The target is a DUF3305 domain-containing protein from Alphaproteobacteria.

Target sequence: MTAPPLASIAVGVVVERIKAESQWVDYLWKPVSVLAGAPETPPWTKLGEDSHGRTTFYAGTAQVDLYVSETTNYRDNLASENPSLWVVLRETGLEPPYDVYLVTADPAEGEGLTESGNDIVESVPMPEPIRDEVEAFVAEHHVERVFVKRKRDRANTEALGHRPPGTRGDEQ

Starting minibinder: SLEERLRELLRRMMEDPEVIYEFFMEVLNRAMAAERDPAKAQELIELLAEAIQLRFRYQDLREERRRRRRRRRR

Computed backbone of the complex, before any changes:
């Protein structure tokens, strides 16, 4: 049983569908943005289409789950030149051929989710309000791993009864 | 308000559709994060749809204007 996330941020996902130049597929599907809210608009509502058939959809909602164990990864994301969210679309076998499977602020999780070859994984800009929430989560929960020095002196000071200079001379 | 700012950005979309769209998305996301009423959140999606449609329309108009200017130089 895995530990539940300590926080979750509800988001909306915007996806483009573009006519492919390939003989293998008719369309390419690409997440293009994440919204800092999750309106109840039906999934895959068309938002617009250009004169070349490029179509933009509200693909649906997701939860960006935040785990205390991953705060180093979130911090590294936030410190990058382009703080990002990774959106994963998974084949449905239906129309539309994809659903939103995951949105994550953890770059290692996002990059690691390309295993099936059927998932689409793209990074998109992290919106400012989501960046603020992730930053607050890291500030509250991140604990730097501290190398615990060997407890060399506890036994020395107790056992000897008089403070040997040599053991204090162990350059601490 | 953030909604008033969004409507002003839609009006300005013709000036530079891509730059204004980027600003629109920044303001939209702040409005989305602040909104708790589902009906008002739906209005924000409708504004996003309008922005996308205007962005595409004005991209096409700029292309047509560029083609007409190039032909007139000949």

Nothing here was tested at the bench, so every structure and every effect on binding is a model's prediction.

We begin with Gln42Met + Ile45Arg + Leu48Met + Asp60Ala, which is predicted to destabilize the complex severely. In the starting design, our baseline, the binder's third helix rests Ile45 on target Pro39, Thr41 and Tyr58, and Leu48 on target Leu35 and Leu47. The mutant has no reliable placement, perhaps because arginine brings a charge onto this largely nonpolar patch.

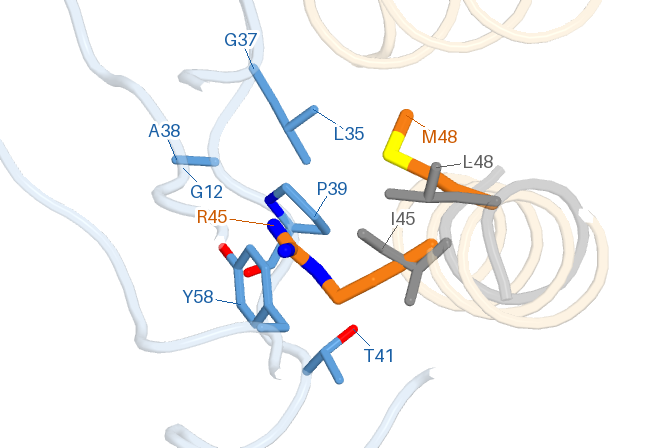
Ile45Arg + Leu48Met laid onto the earlier pose near target Leu35, Pro39 and Tyr58, with old side chains gray, new ones orange and target residues blue. Here and below, any dashes link polar atoms that lie close in one sampled model; a bond that most other predictions lack is treated as absent in the text.

Asn29Met + Ala33Leu + Ile52Val + Asp60Val is far inferior by the score. In the binder's second helix, Asn29 hydrogen-bonds to the backbone of target Ala36, and Ala33 touches target Pro129. Methionine cannot make that bond, and leucine needs more room. The binder docks differently, with its Met29 against target Leu47 and Thr56.

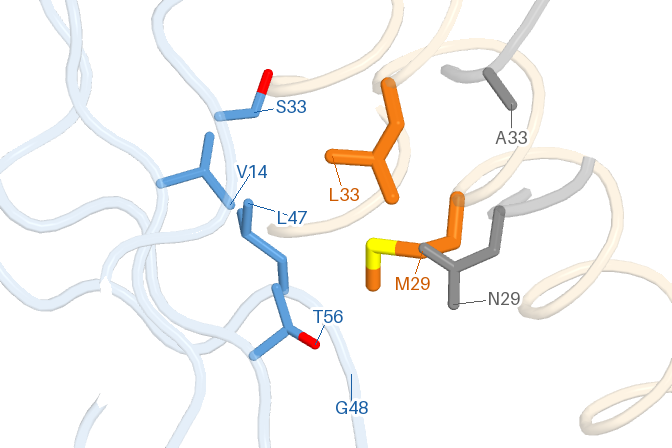
Asn29Met + Ala33Leu near target Val14, Ser33, Leu47 and Thr56, with the old binder laid onto the new pose.

For Ala41Met + Gln42Glu + Ile45Leu + Phe56Asn, the predicted effect is positive. Binder Met41 reaches target Gly37 as well as Pro39, and binder Leu45 adds target Leu47 to isoleucine's contacts. This fuller nonpolar coverage may outweigh two apparent costs: binder Glu42 lies near the like-charged target Glu40, and binder Asn56 keeps only target Asp50 among phenylalanine's partners. All four substitutions enter the baseline.

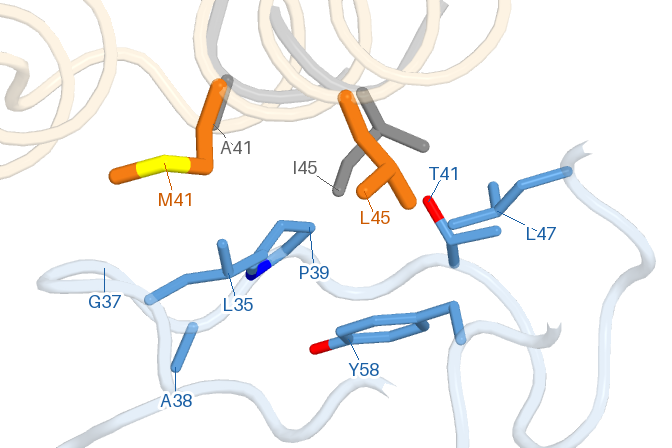
Ile45Leu + Ala41Met beside target Gly37, Pro39, Leu47 and Tyr58.

Asn29Asp + Met32Phe + Leu45Phe + Asn56His has a strongly negative predicted effect. Binder Asp29 keeps the bond to target Ala36, the two phenylalanines extend their reach to target Pro39 and Thr45 respectively, and binder His56 bonds to target Thr56. Small losses elsewhere hardly explain the result, but touching more of the target evidently isn't enough.

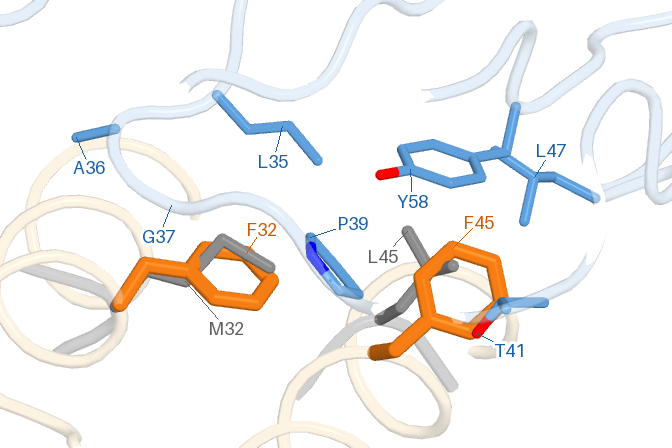
Leu45Phe + Met32Phe beside target Leu35, Pro39, Leu47 and Tyr58.

Next, Met41Ile + Leu45Gln + Ala49Gly + Asn56His is predicted to destabilize the complex greatly. No dependable pose emerges. Glutamine puts a polar amide where leucine covered target Pro39 and Tyr58, while glycine removes a methyl group from against target Leu47 and may loosen the helix.

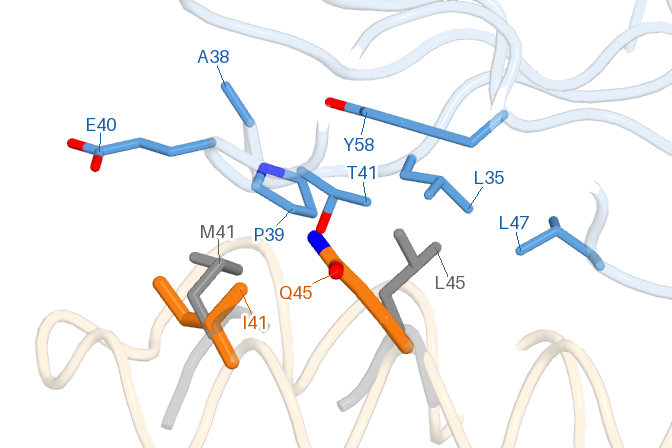
Leu45Gln + Met41Ile laid onto the earlier pose near target Pro39, Leu47 and Tyr58.

By the score, Pro38Arg + Glu42Lys + Leu45Glu + Leu48Ala is much inferior. Lysine might have suited target Glu40, but the model cannot place this mutant with confidence. The likelier influence is the loss of two binder leucines, which covered target Leu35, Pro39, Leu47 and Tyr58.

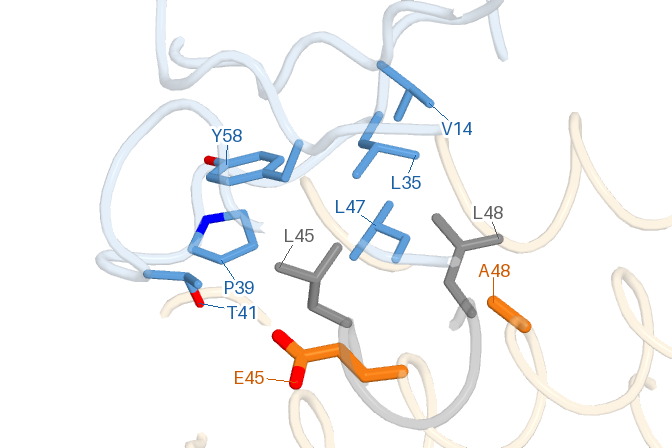
Leu45Glu + Leu48Ala laid onto the earlier pose near target Leu35, Pro39 and Tyr58.

The predicted effect of Arg30Phe + Ala49Leu + Arg55Trp + Glu63Asp is sharply negative. Its docking is uncertain, even with binder Leu45 intact. Phenylalanine gives up the salt bridge to target Glu128, leucine may crowd target Leu47, and tryptophan adds bulk near target Arg54. We cannot separate their contributions.

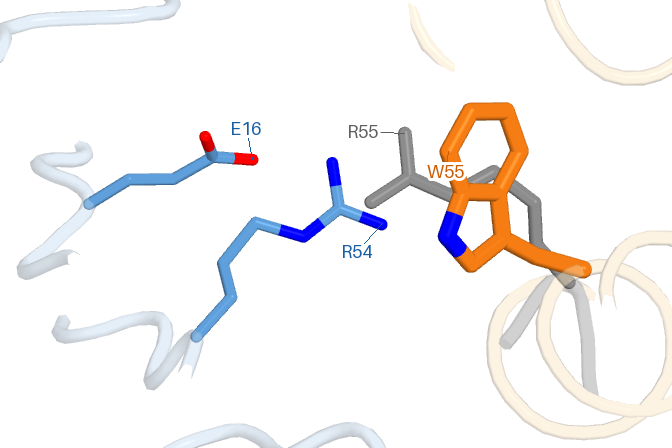
Arg55Trp laid onto the earlier pose near target Glu16 and Arg54.

Leu28Val + Leu45Asn + Gln53Met + Asp60Tyr also falls far below the baseline by the score, without a credible pose. Asparagine is a poor chemical match for the patch around target Tyr58. The mutant also replaces two hydrogen-bonding side chains: binder Gln53, paired with the backbone of target Leu47, and binder Asp60, paired with target Ser51.

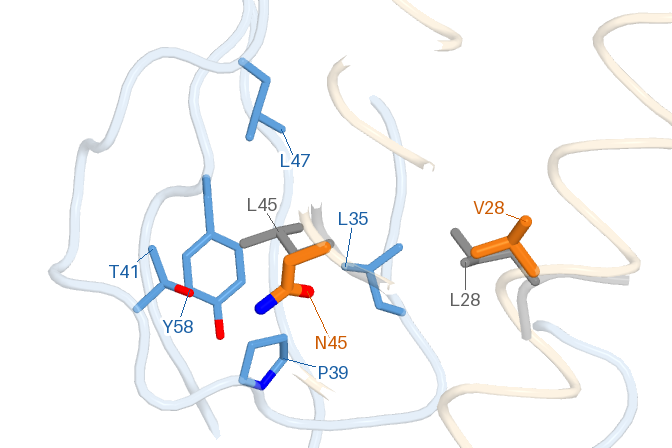
Leu45Asn + Leu28Val laid onto the earlier pose near target Leu35, Pro39 and Tyr58.

With Arg30Gly + Met41Val + Leu45Arg + Ala49Ile, we see a large predicted destabilization. The binder finds no convincing position. Valine lacks methionine's reach toward target Gly37, and glycine may weaken the second helix. Every polar or charged residue tried so far at binder position 45 has accompanied an uncertain pose, though never as the only substitution.

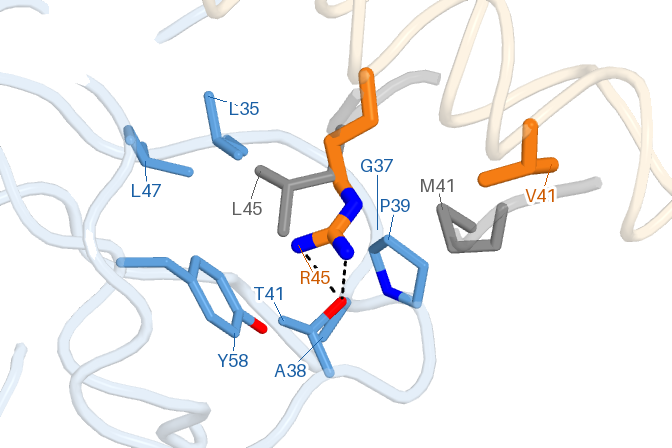
Leu45Arg + Met41Val near target Gly37, Pro39, Leu47 and Tyr58.

Pro38Ile + Ala49Ile + Ile52Arg + Asp60Ser proves far inferior by the score. Binder Arg52 trades isoleucine's contacts with target Leu47 and Thr56 for a salt bridge to target Glu49, and binder Ile49 reaches target Thr45. But the pose shifts, and binder Asn29 loses its bond to target Ala36. The larger side chains may be pushing the binder out of register.

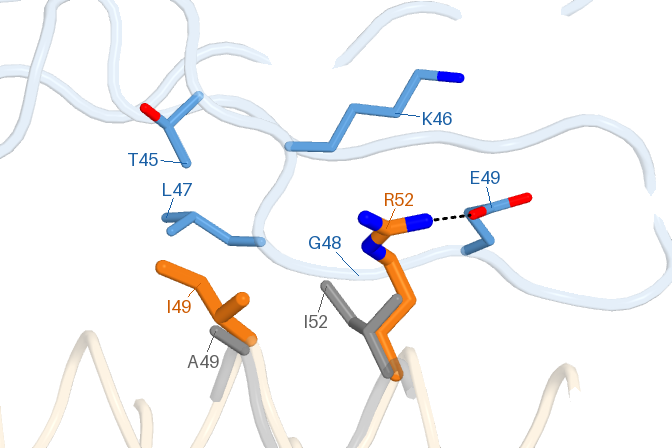
Ile52Arg + Ala49Ile near target Thr45, Leu47 and Glu49, with the old binder laid onto the new pose.

For Arg30Asn + Met32Val + Met41Ile + Glu63Met, the predicted effect is negative. The binder's two methionines had flanked target Gly37. In the shifted pose, binder Val32 touches target Pro39 instead, and binder Ile41 only grazes the loop, suggesting that short, branched side chains fit it less well. The salt bridge to target Glu128 and hydrogen bond to target His52 also disappear.

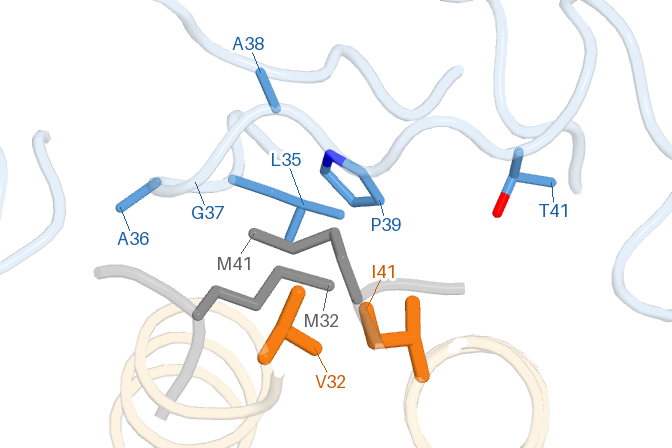
Met32Val + Met41Ile beside target Leu35, Gly37 and Pro39.

Lys40Arg + Ile52Val + Arg57Tyr + Glu63Asp is predicted to stabilize the complex. Binder Arg40 and Tyr57 make no lasting target contact, and binder Asp63 merely brushes target His52. Binder Val52 keeps target Thr56 but releases Leu47, which binder Leu48 now touches, while binder Ala33 gains a backbone hydrogen bond with target Ala36. The smaller valine may let the helices settle, although it also appeared in an inferior mutant. These four substitutions join the baseline.

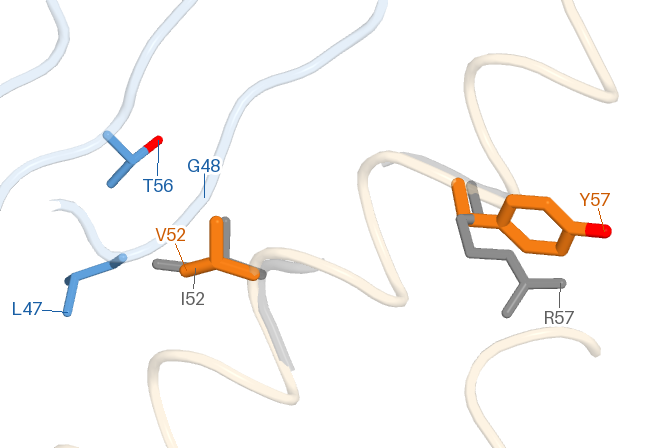
Ile52Val + Arg57Tyr with target Leu47, Gly48 and Thr56.

Arg30Lys + Glu42Asp + Leu45Val + Leu48Tyr carries a heavily negative predicted effect. Lysine preserves the salt bridge to target Glu128, but binder Val45 loses target Thr41 and Tyr58, and binder Tyr48 leaves target Leu47 and bonds to Ser33. The pose moves, breaking binder Ala33's backbone bond. Size seems to matter at both leucine positions.

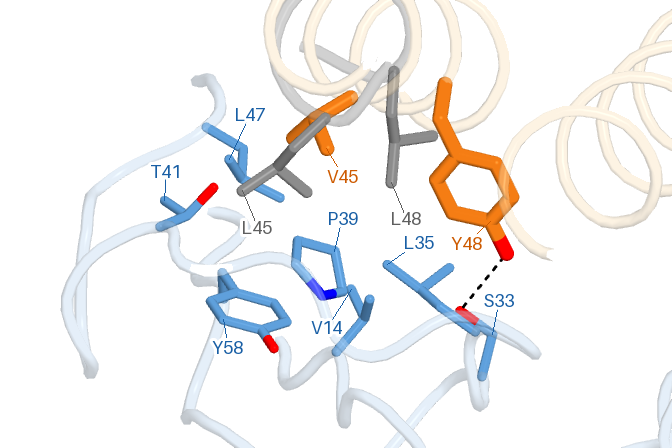
Leu45Val + Leu48Tyr beside target Ser33, Leu35, Pro39 and Tyr58.

Asn29Gln + Arg30Leu + Glu42Asp + Arg67Gln is about level with the baseline by the score, and is not carried forward. Binder Gln29 keeps the backbone bond to target Ala36 and adds one to Val34, while binder Asp42 bonds to target Glu40 and Thr41. Binder Leu30 exchanges the salt bridge for contact with target Pro129. That bridge therefore looks dispensable, at least alongside these gains.

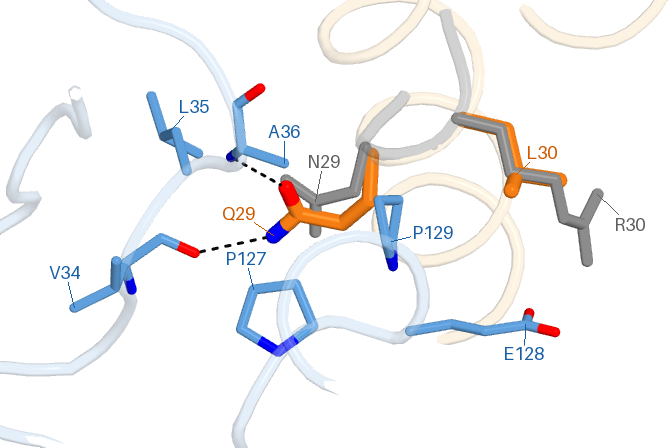
Asn29Gln + Arg30Leu near target Val34, Ala36, Glu128 and Pro129.

Asn29Trp + Met41Trp + Glu42Ser + Val52His is predicted to destabilize the complex substantially. Binder Trp29 loses the bond to target Ala36 and retains only target Pro127, while binder Trp41 keeps methionine's partners. Binder His52 leaves target Thr56 to bond with Glu16. The added bulk probably drives the accompanying shift, which pulls binder Leu45 off target Pro39.

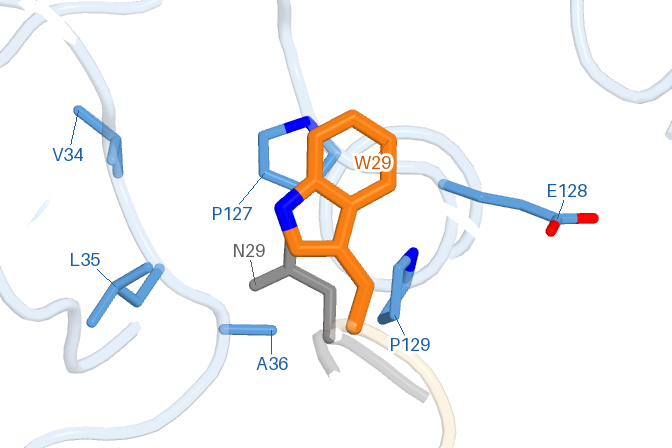
Asn29Trp near target Ala36, Pro127 and Pro129.

The best design overall is thus the starting binder with Lys40Arg + Ala41Met + Gln42Glu + Ile45Leu + Ile52Val + Phe56Asn + Arg57Tyr + Glu63Asp. It is far superior to the start by the score, and its interface is predicted with confidence.

Final sequence: SLEERLRELLRRMMEDPEVIYEFFMEVLNRAMAAERDPARMEELLELLAEAVQLRNYYQDLRDERRRRRRRRRR

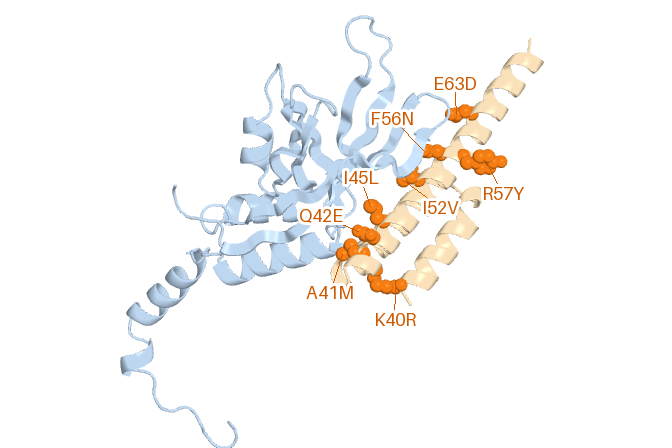
The final complex, with the target pale blue, the binder pale orange and side chains that differ from the start as orange spheres.

What does this target want? Since substitutions always came in groups, each preference is an inference. The predictions favor a fitted, nonpolar center: binder Leu45 over target Pro39, Thr41, Leu47 and Tyr58, binder Leu48 against target Leu35 and Leu47, and flexible methionines at binder positions 32 and 41 around target Gly37. They favor compact residues nearby, namely binder Ala33, Ala49 and Val52.

Around that center, they favor an amide at binder position 29 bonding to the backbone of target Ala36. The best design also pairs binder Gln53 with the backbone of target Leu47, binder Arg55 with target Glu16, and binder Asp60 with target Ser51. Binder position 30 appears more forgiving, accepting arginine or, in the right company, leucine.

The predictions disfavor polar or charged residues at binder position 45, aromatic rings in the center, and added bulk at binder positions 49 and 52. New contacts do not appear to pay when they come with a displaced binder.